# Fitting a helical minibinder to a PAS domain

An arginine on a β-strand is the most distinctive residue of this site, offering a positive charge, hydrogen-bond donors and a long stem to lean against. Next to it lie a phenylalanine and a largely nonpolar stretch dotted with prolines. The target is a PAS domain-containing protein from Rhodospirillales, and the binder was a helical miniprotein of 93 residues. All structures and binding effects described here were computed, not measured.

Target sequence: MIVDLSEITDSEIHEFVAYWSSVKGEAFAPTWKQFNLPKLNPKLVPYVIVADAVYDPSGREVIDFVIRFWGTGQTEWKGADKTGKRTRDFPQYRGPEGWEEYLRVVQEKRPIASRDTVYRAQYGKRVNIEQIQVRAPLSDDGVNVTKVATFGCWSKV

Starting binder: SKEEEKREKEIEKAIKEVDELIDKVTFMINFNLLKDEKKKKDVKKKLKKALSVLIEKLSDLIDSPKRTEKENYLFKKLVFLKDKVIELLEKLN

Here is the predicted structure of the unmutated complex.
């Protein structure tokens, strides 16, 4: 569920947003080059996903996302590495919430936080895991959201 | 095509160079050869540059229309190397 970033107390979420804010200058979002993923704190990089926003031919509406980068830690929590895959290929397996979160970033042109409970089997028992994610815009043209960078963290509840 | 062959050669060169870097860094870690902070910083810098190169080469293939069987193989190799570089950077953090 989408939540206000101010409700999130996780320090790594705020570290990711602080990095994103530090590299954007006066624009609403950094460019892909300014974001410069390899310079991000190495502890965070495994939990990053970057997706390209795909616009319709008019350039007005986002119709898909294509995964540009998929961190190893995201694979641990979400399954297979989806680099190069379209988010449309998987929306029906994840439900509409993933699409809404990406779309909200494009619409609002700011970081969007989400909090969800996910279930994981561990040692033959179900464990409730809190998933906290933040999705931040990147913009190569200073006008449109051209990419969305996601950082996530997971903790036992 | 001639453009596809050039792209494939550049990717193969990048894979070879990153493979060699991974082997060297893995050896250094396994034998405790990165105690010097300056040397460790230099290795981290090389790994970050390697990650940037791998992201770029993956992007070249993602942006291509239909990939050849060789390019599908190269894509899988690039993903594997990206994961290894991320792992090494995390270990050296």
């Amino acid at each position: 569920m989408i939540v206000d970033l101010s409700e999130i107390t996780d320090s790594e979420i705020h570290e990711f947003v602080a990095y994103w804010s530090s590299v954007k200058g006066e624009a609403f979002a950094p460019t892909w080059k300014q974001f410069n993923l390899p310079k991000l704190n190495p502890k965070l990089v495994p939990y990053v996903i970057v997706a390209d926003a795909v616009y319709d031919p008019s350039g007005r509406e986002v119709i898909d996302f294509v995964i540009r980068f998929w961190g190893t830690g995201q694979t641990e929590w979400k399954g297979a590495d989806k680099t190069g895959k379209r988010t449309r290929d998987f929306p029906q397996y994840r439900g509409p919430e993933g699409w809404e979160e990406y779309l909200r970033v494009v619409q609002e042109k700011r970081p969007i936080a989400s909090r969800d409970t996910v279930y994981r089997a561990q040692y033959g028992k179900r464990v409730n895991i809190e998933q906290i994610q933040v999705r931040a815009p990147l913009s190569d043209d200073g006008v449109n959201v051209t990419k969305v960078a996601t950082f996530g963290c997971w903790s036992k509840v | 095509s001639k453009e596809e062959e050039k792209r494939e050669k550049e990717i193969e060169k990048a894979i070879k160079e990153v493979d060699e870097l991974i082997d060297k860094v893995t050896f250094m870690i396994n034998f405790n050869l990165l105690k010097d902070e300056k040397k460790k910083k230099d290795v981290k810098k090389k790994l970050k540059k390697a990650l940037s190169v791998l992201i770029e080469k993956l992007s070249d293939l993602i942006d291509s229309p239909k990939r050849t069987e060789k390019e599908n193989y190269l894509f899988k190799k690039l993903v594997f190397l990206k994961d290894k570089v991320i792992e090494l950077l995390e270990k050296l953090n």

The binder's second helix ran from the target's Pro38 past Phe69 to Arg68. Its third helix lay along the target's Thr83, Asp81 and Phe69 and continued toward Pro42. Each mutant was built on the baseline, the best design up to that point, and compared with it.

## Helix 2 and the surface around Arg68

The first mutant had tyrosine in place of Ile55 and threonine in place of Ser59, and its bond with the target was predicted to be far weaker than the baseline's. Ile55 had rested on the target's Phe69, while Ser59 had hydrogen-bonded to Arg68. The mutant could not be placed reliably on the target. Both replacements add bulk, so crowding was plausible, but neither could be blamed individually.

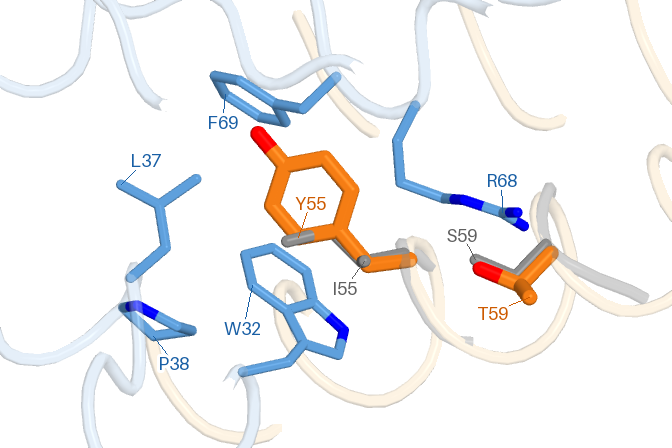
Tyrosine in place of Ile55 and threonine in place of Ser59, overlaid on the baseline pose near target Pro38, Arg68 and Phe69, with old side chains gray, new ones orange and target residues blue. In every panel, a dashed line is a polar contact in that particular model; the text follows the consensus of the predictions, so the two can differ.

Introducing histidine in place of Ile62 and glutamine in place of Asp83 was expected to lower binding sharply. Ile62 had lain against the target's Arg68 and Gly84, and Asp83 had touched Thr72 close to the like-charged Asp81. No dependable complex emerged, so any benefit from removing that repulsion remained hidden.

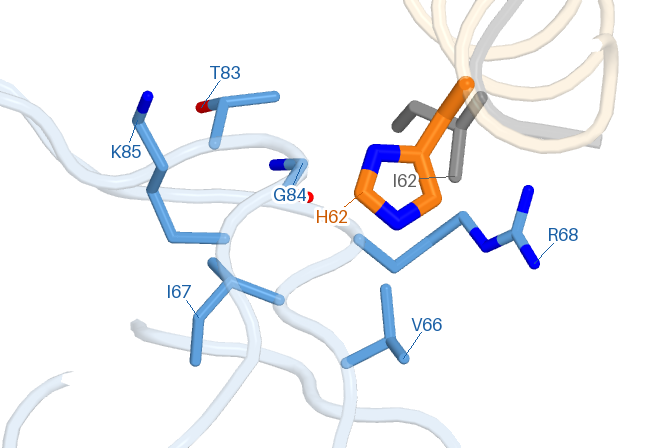
Histidine in place of Ile62, overlaid on the baseline pose near target Arg68 and Gly84.

Proline in place of Asp63 severely compromised predicted affinity and left the binding mode uncertain. The aspartate had formed a salt bridge with the target's Arg68. Proline has neither a charge nor the backbone NH that a helix relies on, so it may have cost both the bridge and the local helical shape.

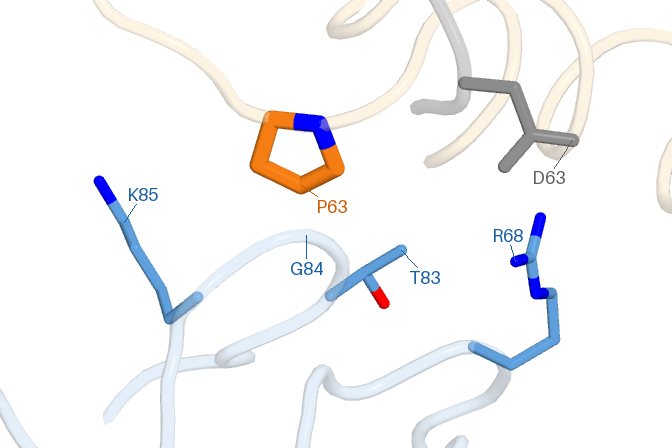
Proline in place of Asp63, overlaid on the baseline pose near target Arg68 and Gly84.

With glycine in place of Ser52 and arginine in place of Leu89, the modelled bond was much weaker. The original residues had only grazed the target's Pro38 and Pro42, respectively, which hardly explained why the mutant found no clear position. Glycine may have loosened the helix, or arginine may have been ill suited to the nonpolar surroundings.

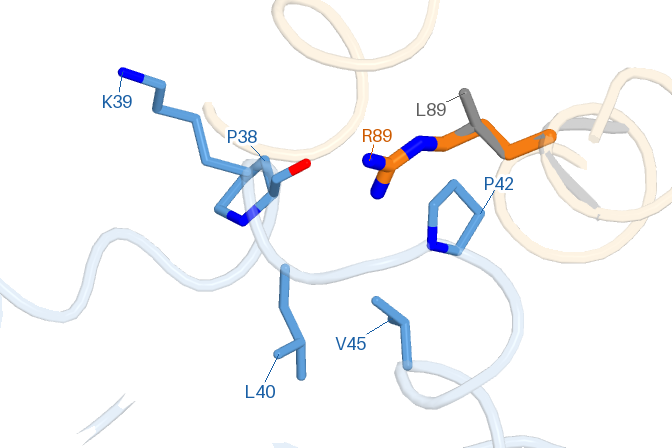
Arginine in place of Leu89, overlaid on the baseline pose near target Pro42 and Val45.

Introducing tyrosine in place of Ser59 was predicted to reduce binding greatly. Serine had tucked against the target's Arg68 and hydrogen-bonded to it, whereas this mutant had no trustworthy fit. Tyrosine also carries a hydroxyl, but at the far end of a large ring, probably too far out to make the same bond.

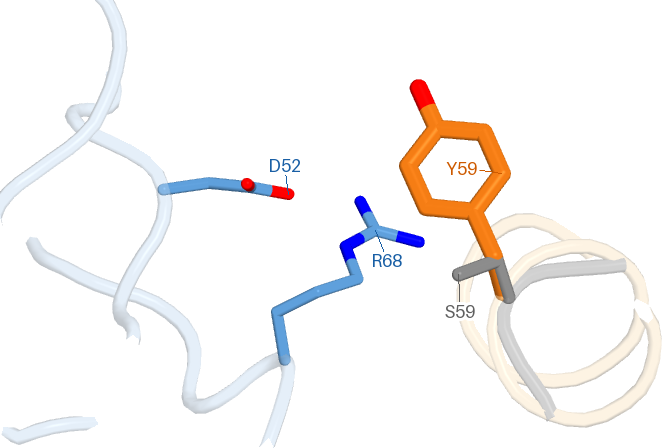
Tyrosine in place of Ser59, overlaid on the baseline pose near target Asp52 and Arg68.

Alanine in place of Ile62 cut computed affinity drastically, and the complex became ill defined. Alanine suits a helix but cannot cover the target's Arg68 and Gly84 as isoleucine had, which suggested that this nonpolar bulk mattered. The starting design remained the baseline.

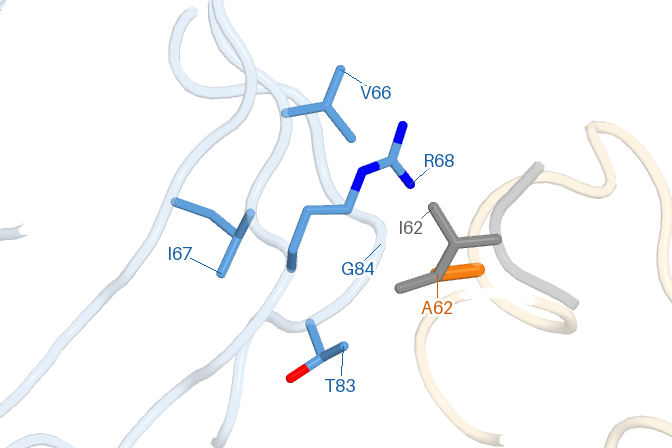
Alanine in place of Ile62, near target Arg68 and Gly84.

## The surface from Pro38 to Pro42

In the mutant with phenylalanine in place of Leu51 and alanine in place of Glu90, the predicted bond was stronger than in the baseline. Leucine had reached only the target's Pro38, but the broader aromatic ring also met Leu37, Val45 and Phe69. The binder's Ile55 moved from Phe69 to Leu37 and Pro38, and its Lys48 drew back from Pro38. Position 90 stayed marginal, brushing the target's Pro42 and Lys43 instead of Pro46. Fuller burial of the hydrophobic patch was a likely explanation, although this pair alone could not apportion the gain. Both mutations entered the baseline.

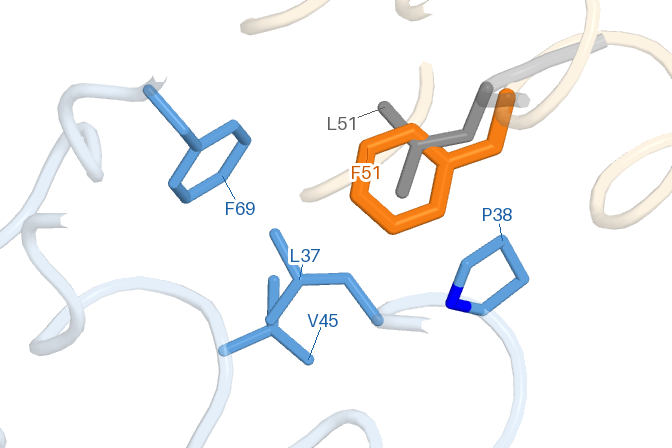
Phenylalanine in place of Leu51, near target Leu37, Pro38, Val45 and Phe69.

Introducing leucine in place of Ser52 and alanine in place of Val79 was expected to weaken binding greatly. Ser52 had skimmed the target's Pro38, and Val79 had leaned on Asp81. One mutation added bulk and the other removed it, and without a credible complex their effects could not be separated.

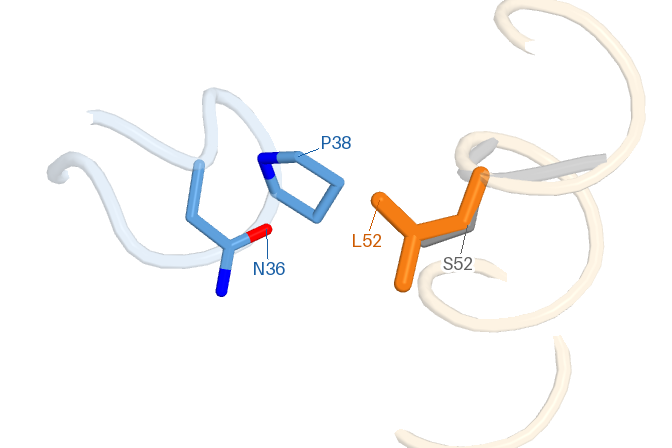
Leucine in place of Ser52, overlaid on the baseline pose near target Asn36 and Pro38.

Valine in place of Leu89 badly compromised modelled affinity, leaving the binder's placement in doubt. In this baseline, leucine sat against the target's Pro42. Valine is also nonpolar, but it is shorter and less comfortable in a helix, so leucine's reach and shape may both have counted.

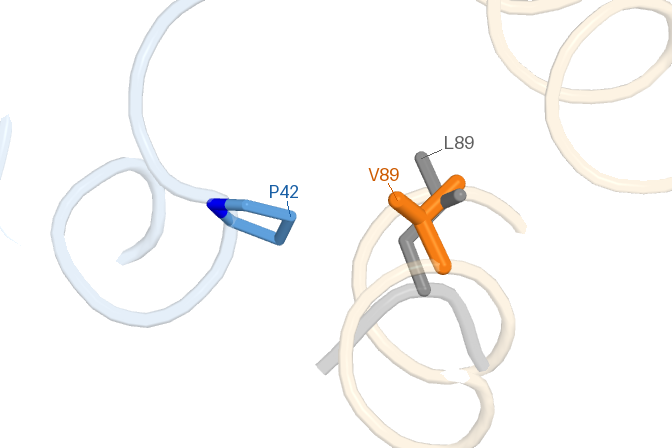
Valine in place of Leu89, near target Pro42.

With leucine back in place of Phe51, the computed bond was far weaker. Leucine kept the target's Pro38 but lost Leu37, Val45 and Phe69, while the binder's Ile55 left Leu37 and returned to Phe69. Because Ala90 was retained, this reversal isolated the ring's contribution and supported the idea that it tied the hydrophobic patch together.

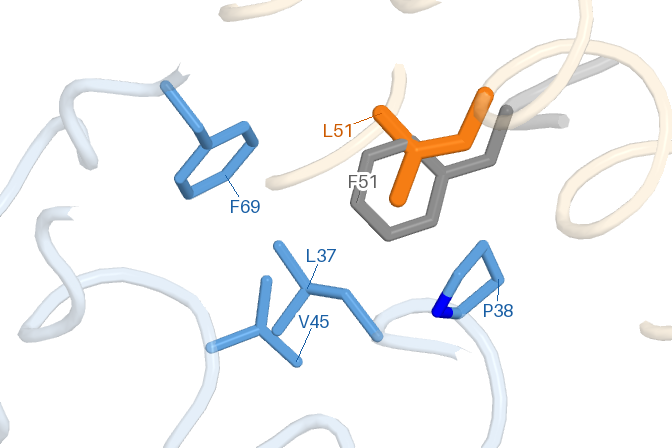
Leucine in place of Phe51, near target Leu37, Pro38, Val45 and Phe69.

## The hydrophobic centre and its polar rim

Introducing asparagine in place of Asp63 and serine in place of Ala90 was predicted to lower binding steeply. Asp63 had paired with the target's Arg68, despite lying near the negative Asp52, and Ala90 had only brushed Pro42 and Lys43. The mutant gave no reliable arrangement. Loss of the salt bridge would fit the earlier proline result, though the serine might have contributed.

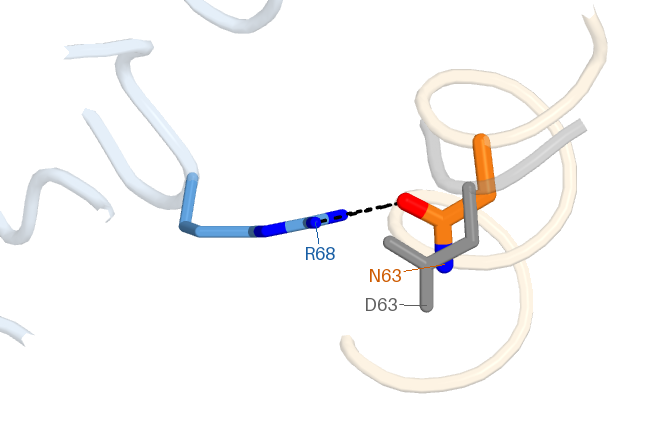
Asparagine in place of Asp63, near target Arg68.

Valine in place of Lys48 together with glutamine in place of Ile86 greatly diminished predicted affinity. Valine settled against the target's Pro38 and Lys39, where lysine had scarcely reached Pro38. Glutamine, however, kept only Val45 of the target surface that isoleucine had covered, giving up Pro46 and Phe69. The binder's Phe51 and Ile55 also lost the target's Leu37. A polar amide in this greasy region was the likelier culprit, but it was not tested alone.

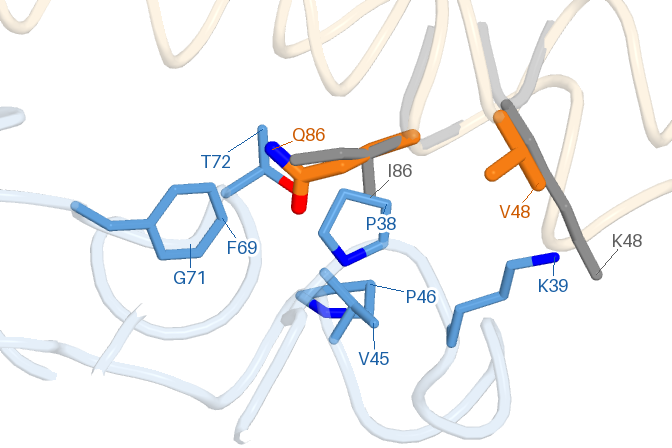
Glutamine in place of Ile86 and valine in place of Lys48, near target Pro38, Lys39, Val45, Pro46 and Phe69.

In the mutant with leucine in place of Phe51 and methionine in place of Phe75, the modelled bond was weaker. Position 51 again touched only the target's Pro38, and methionine made just glancing contact with Thr83, where the ring had rested. The binder's Ile55 picked up Phe69, and its Val79 picked up Thr83. The loss was milder than with the leucine alone, a difference these contacts did not clearly explain.

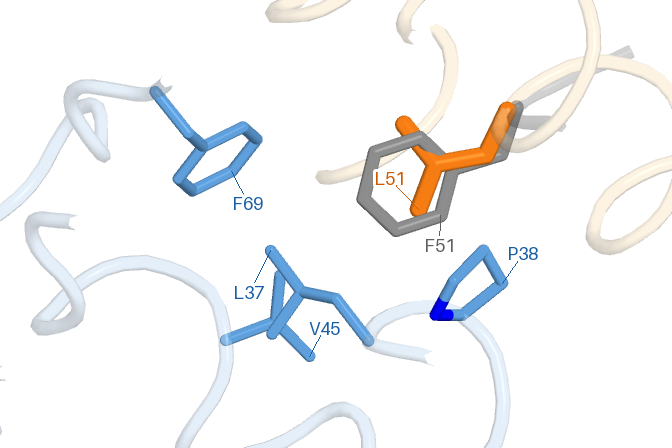
Leucine in place of Phe51, near target Leu37, Pro38, Val45 and Phe69.

Introducing glutamine in place of Phe51 was expected to lower binding dramatically. Leucine had at least given a defined complex, but glutamine did not. The target's Leu37, Pro38, Val45 and Phe69 have no side-chain partners for an amide, so this position appeared to need both breadth and hydrophobicity.

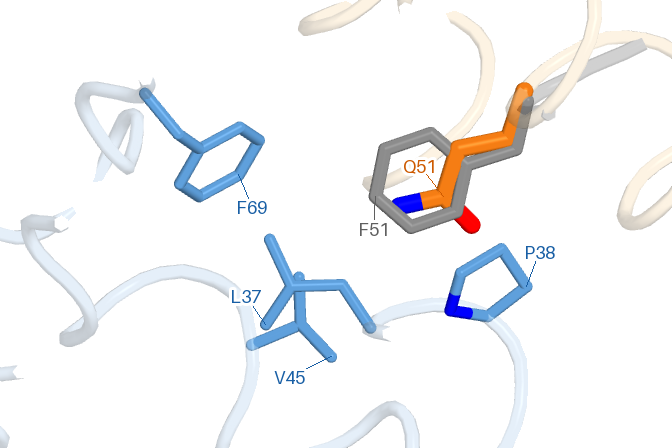
Glutamine in place of Phe51, overlaid on the baseline pose near target Leu37, Pro38, Val45 and Phe69.

## The Pro42 and Arg68 flanks

Valine in place of Ala90 boosted predicted affinity. Alanine had only skirted the target's Pro42 and Lys43, whereas valine nestled against Pro42 and Pro46. Its extra methyl groups probably filled space beside the proline rings, without the charge of the original glutamate. Val90 joined Phe51 in the baseline.

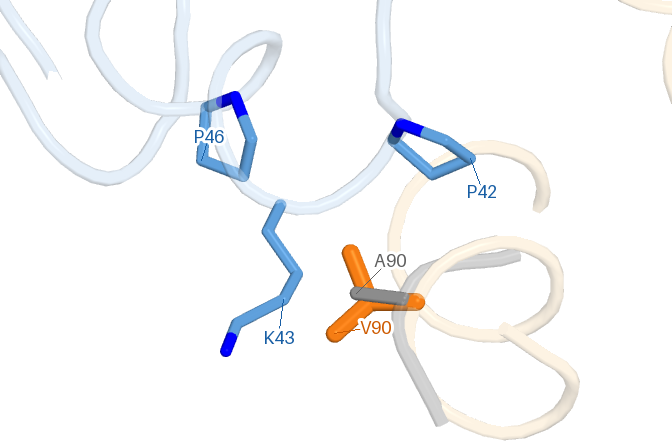
Valine in place of Ala90, near target Pro42, Lys43 and Pro46.

With tyrosine in place of Ser59 and lysine in place of Leu89, the computed bond was much weaker, and no convincing complex formed. The mutations removed serine's hydrogen bond to the target's Arg68 and leucine's nonpolar contact with Pro42. This tyrosine had already been damaging by itself, so the result said little about the lysine.

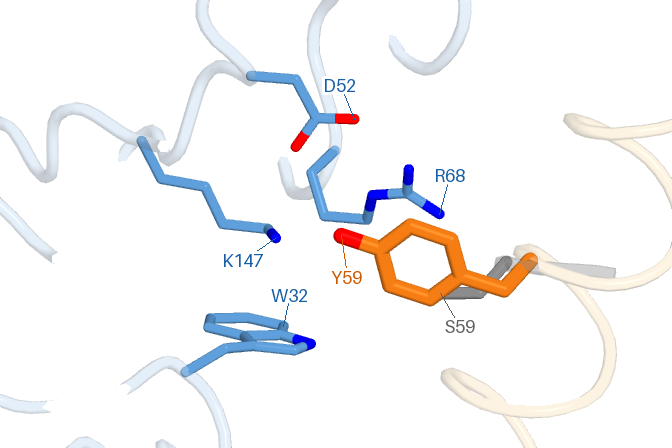
Tyrosine in place of Ser59, overlaid on the baseline pose near target Trp32, Asp52 and Arg68.

Introducing glutamate in place of Ser59 was predicted to lower binding. Glutamate stayed against the target's Arg68, exchanged serine's hydrogen bond for a salt bridge, and added a hydrogen bond to Trp32. Meanwhile, the binder's Ile55 lost the target's Leu37. The longer side chain may have nudged the helix, or paid more to shed its water than the new bonds returned. Attractive new contacts did not guarantee a better design.

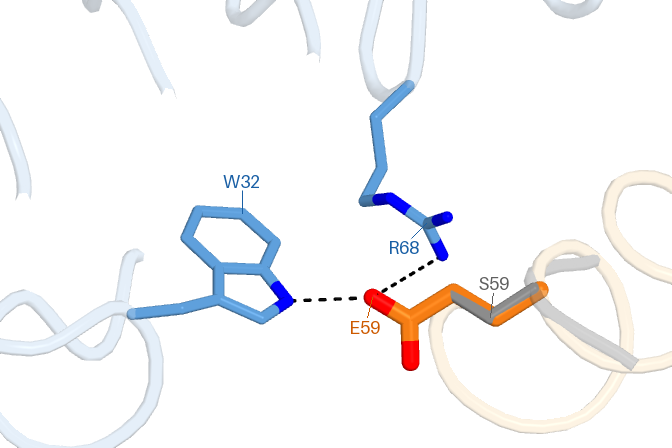
Glutamate in place of Ser59, near target Trp32 and Arg68.

## The whole interface

The best design carried phenylalanine in place of Leu51 and valine in place of the original Glu90. It was predicted to bind far better than the starting design, with a confidently modelled interface.

Final binder: SKEEEKREKEIEKAIKEVDELIDKVTFMINFNLLKDEKKKKDVKKKLKKAFSVLIEKLSDLIDSPKRTEKENYLFKKLVFLKDKVIELLVKLN

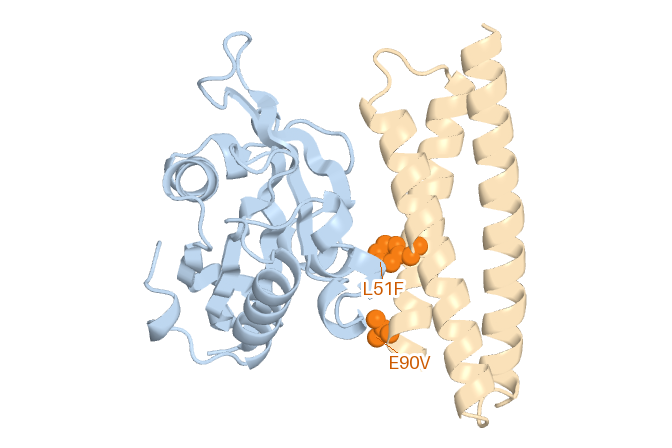
The final complex, with the target pale blue, the binder pale orange and the side chains that differ from the start shown as orange spheres.

The predictions favored broad nonpolar coverage of the target's hydrophobic patch. That meant an aromatic ring at binder position 51 to span Leu37, Pro38, Val45 and Phe69, leucine at 89 against Pro42, and valine at 90 against Pro42 and Pro46. The binder's Ile55 and Ile86 completed this cover, although they were only ever mutated alongside other residues.

Around the target's Arg68, the predictions favored the original trio of a small hydrogen-bonding serine at 59, a bulky aliphatic residue at 62 and a negative charge at 63. The binder's Lys82, which lay on the target's Phe69 and bonded to Asp81 and the Trp70 backbone, was retained but never tested.

The modelled results argued against smaller or polar residues at binder position 51, larger ones at 59, shorter ones at 62 or 89, and proline at 63. Overall, they favored filling the hydrophobic patch more completely while preserving the close fit around the arginine.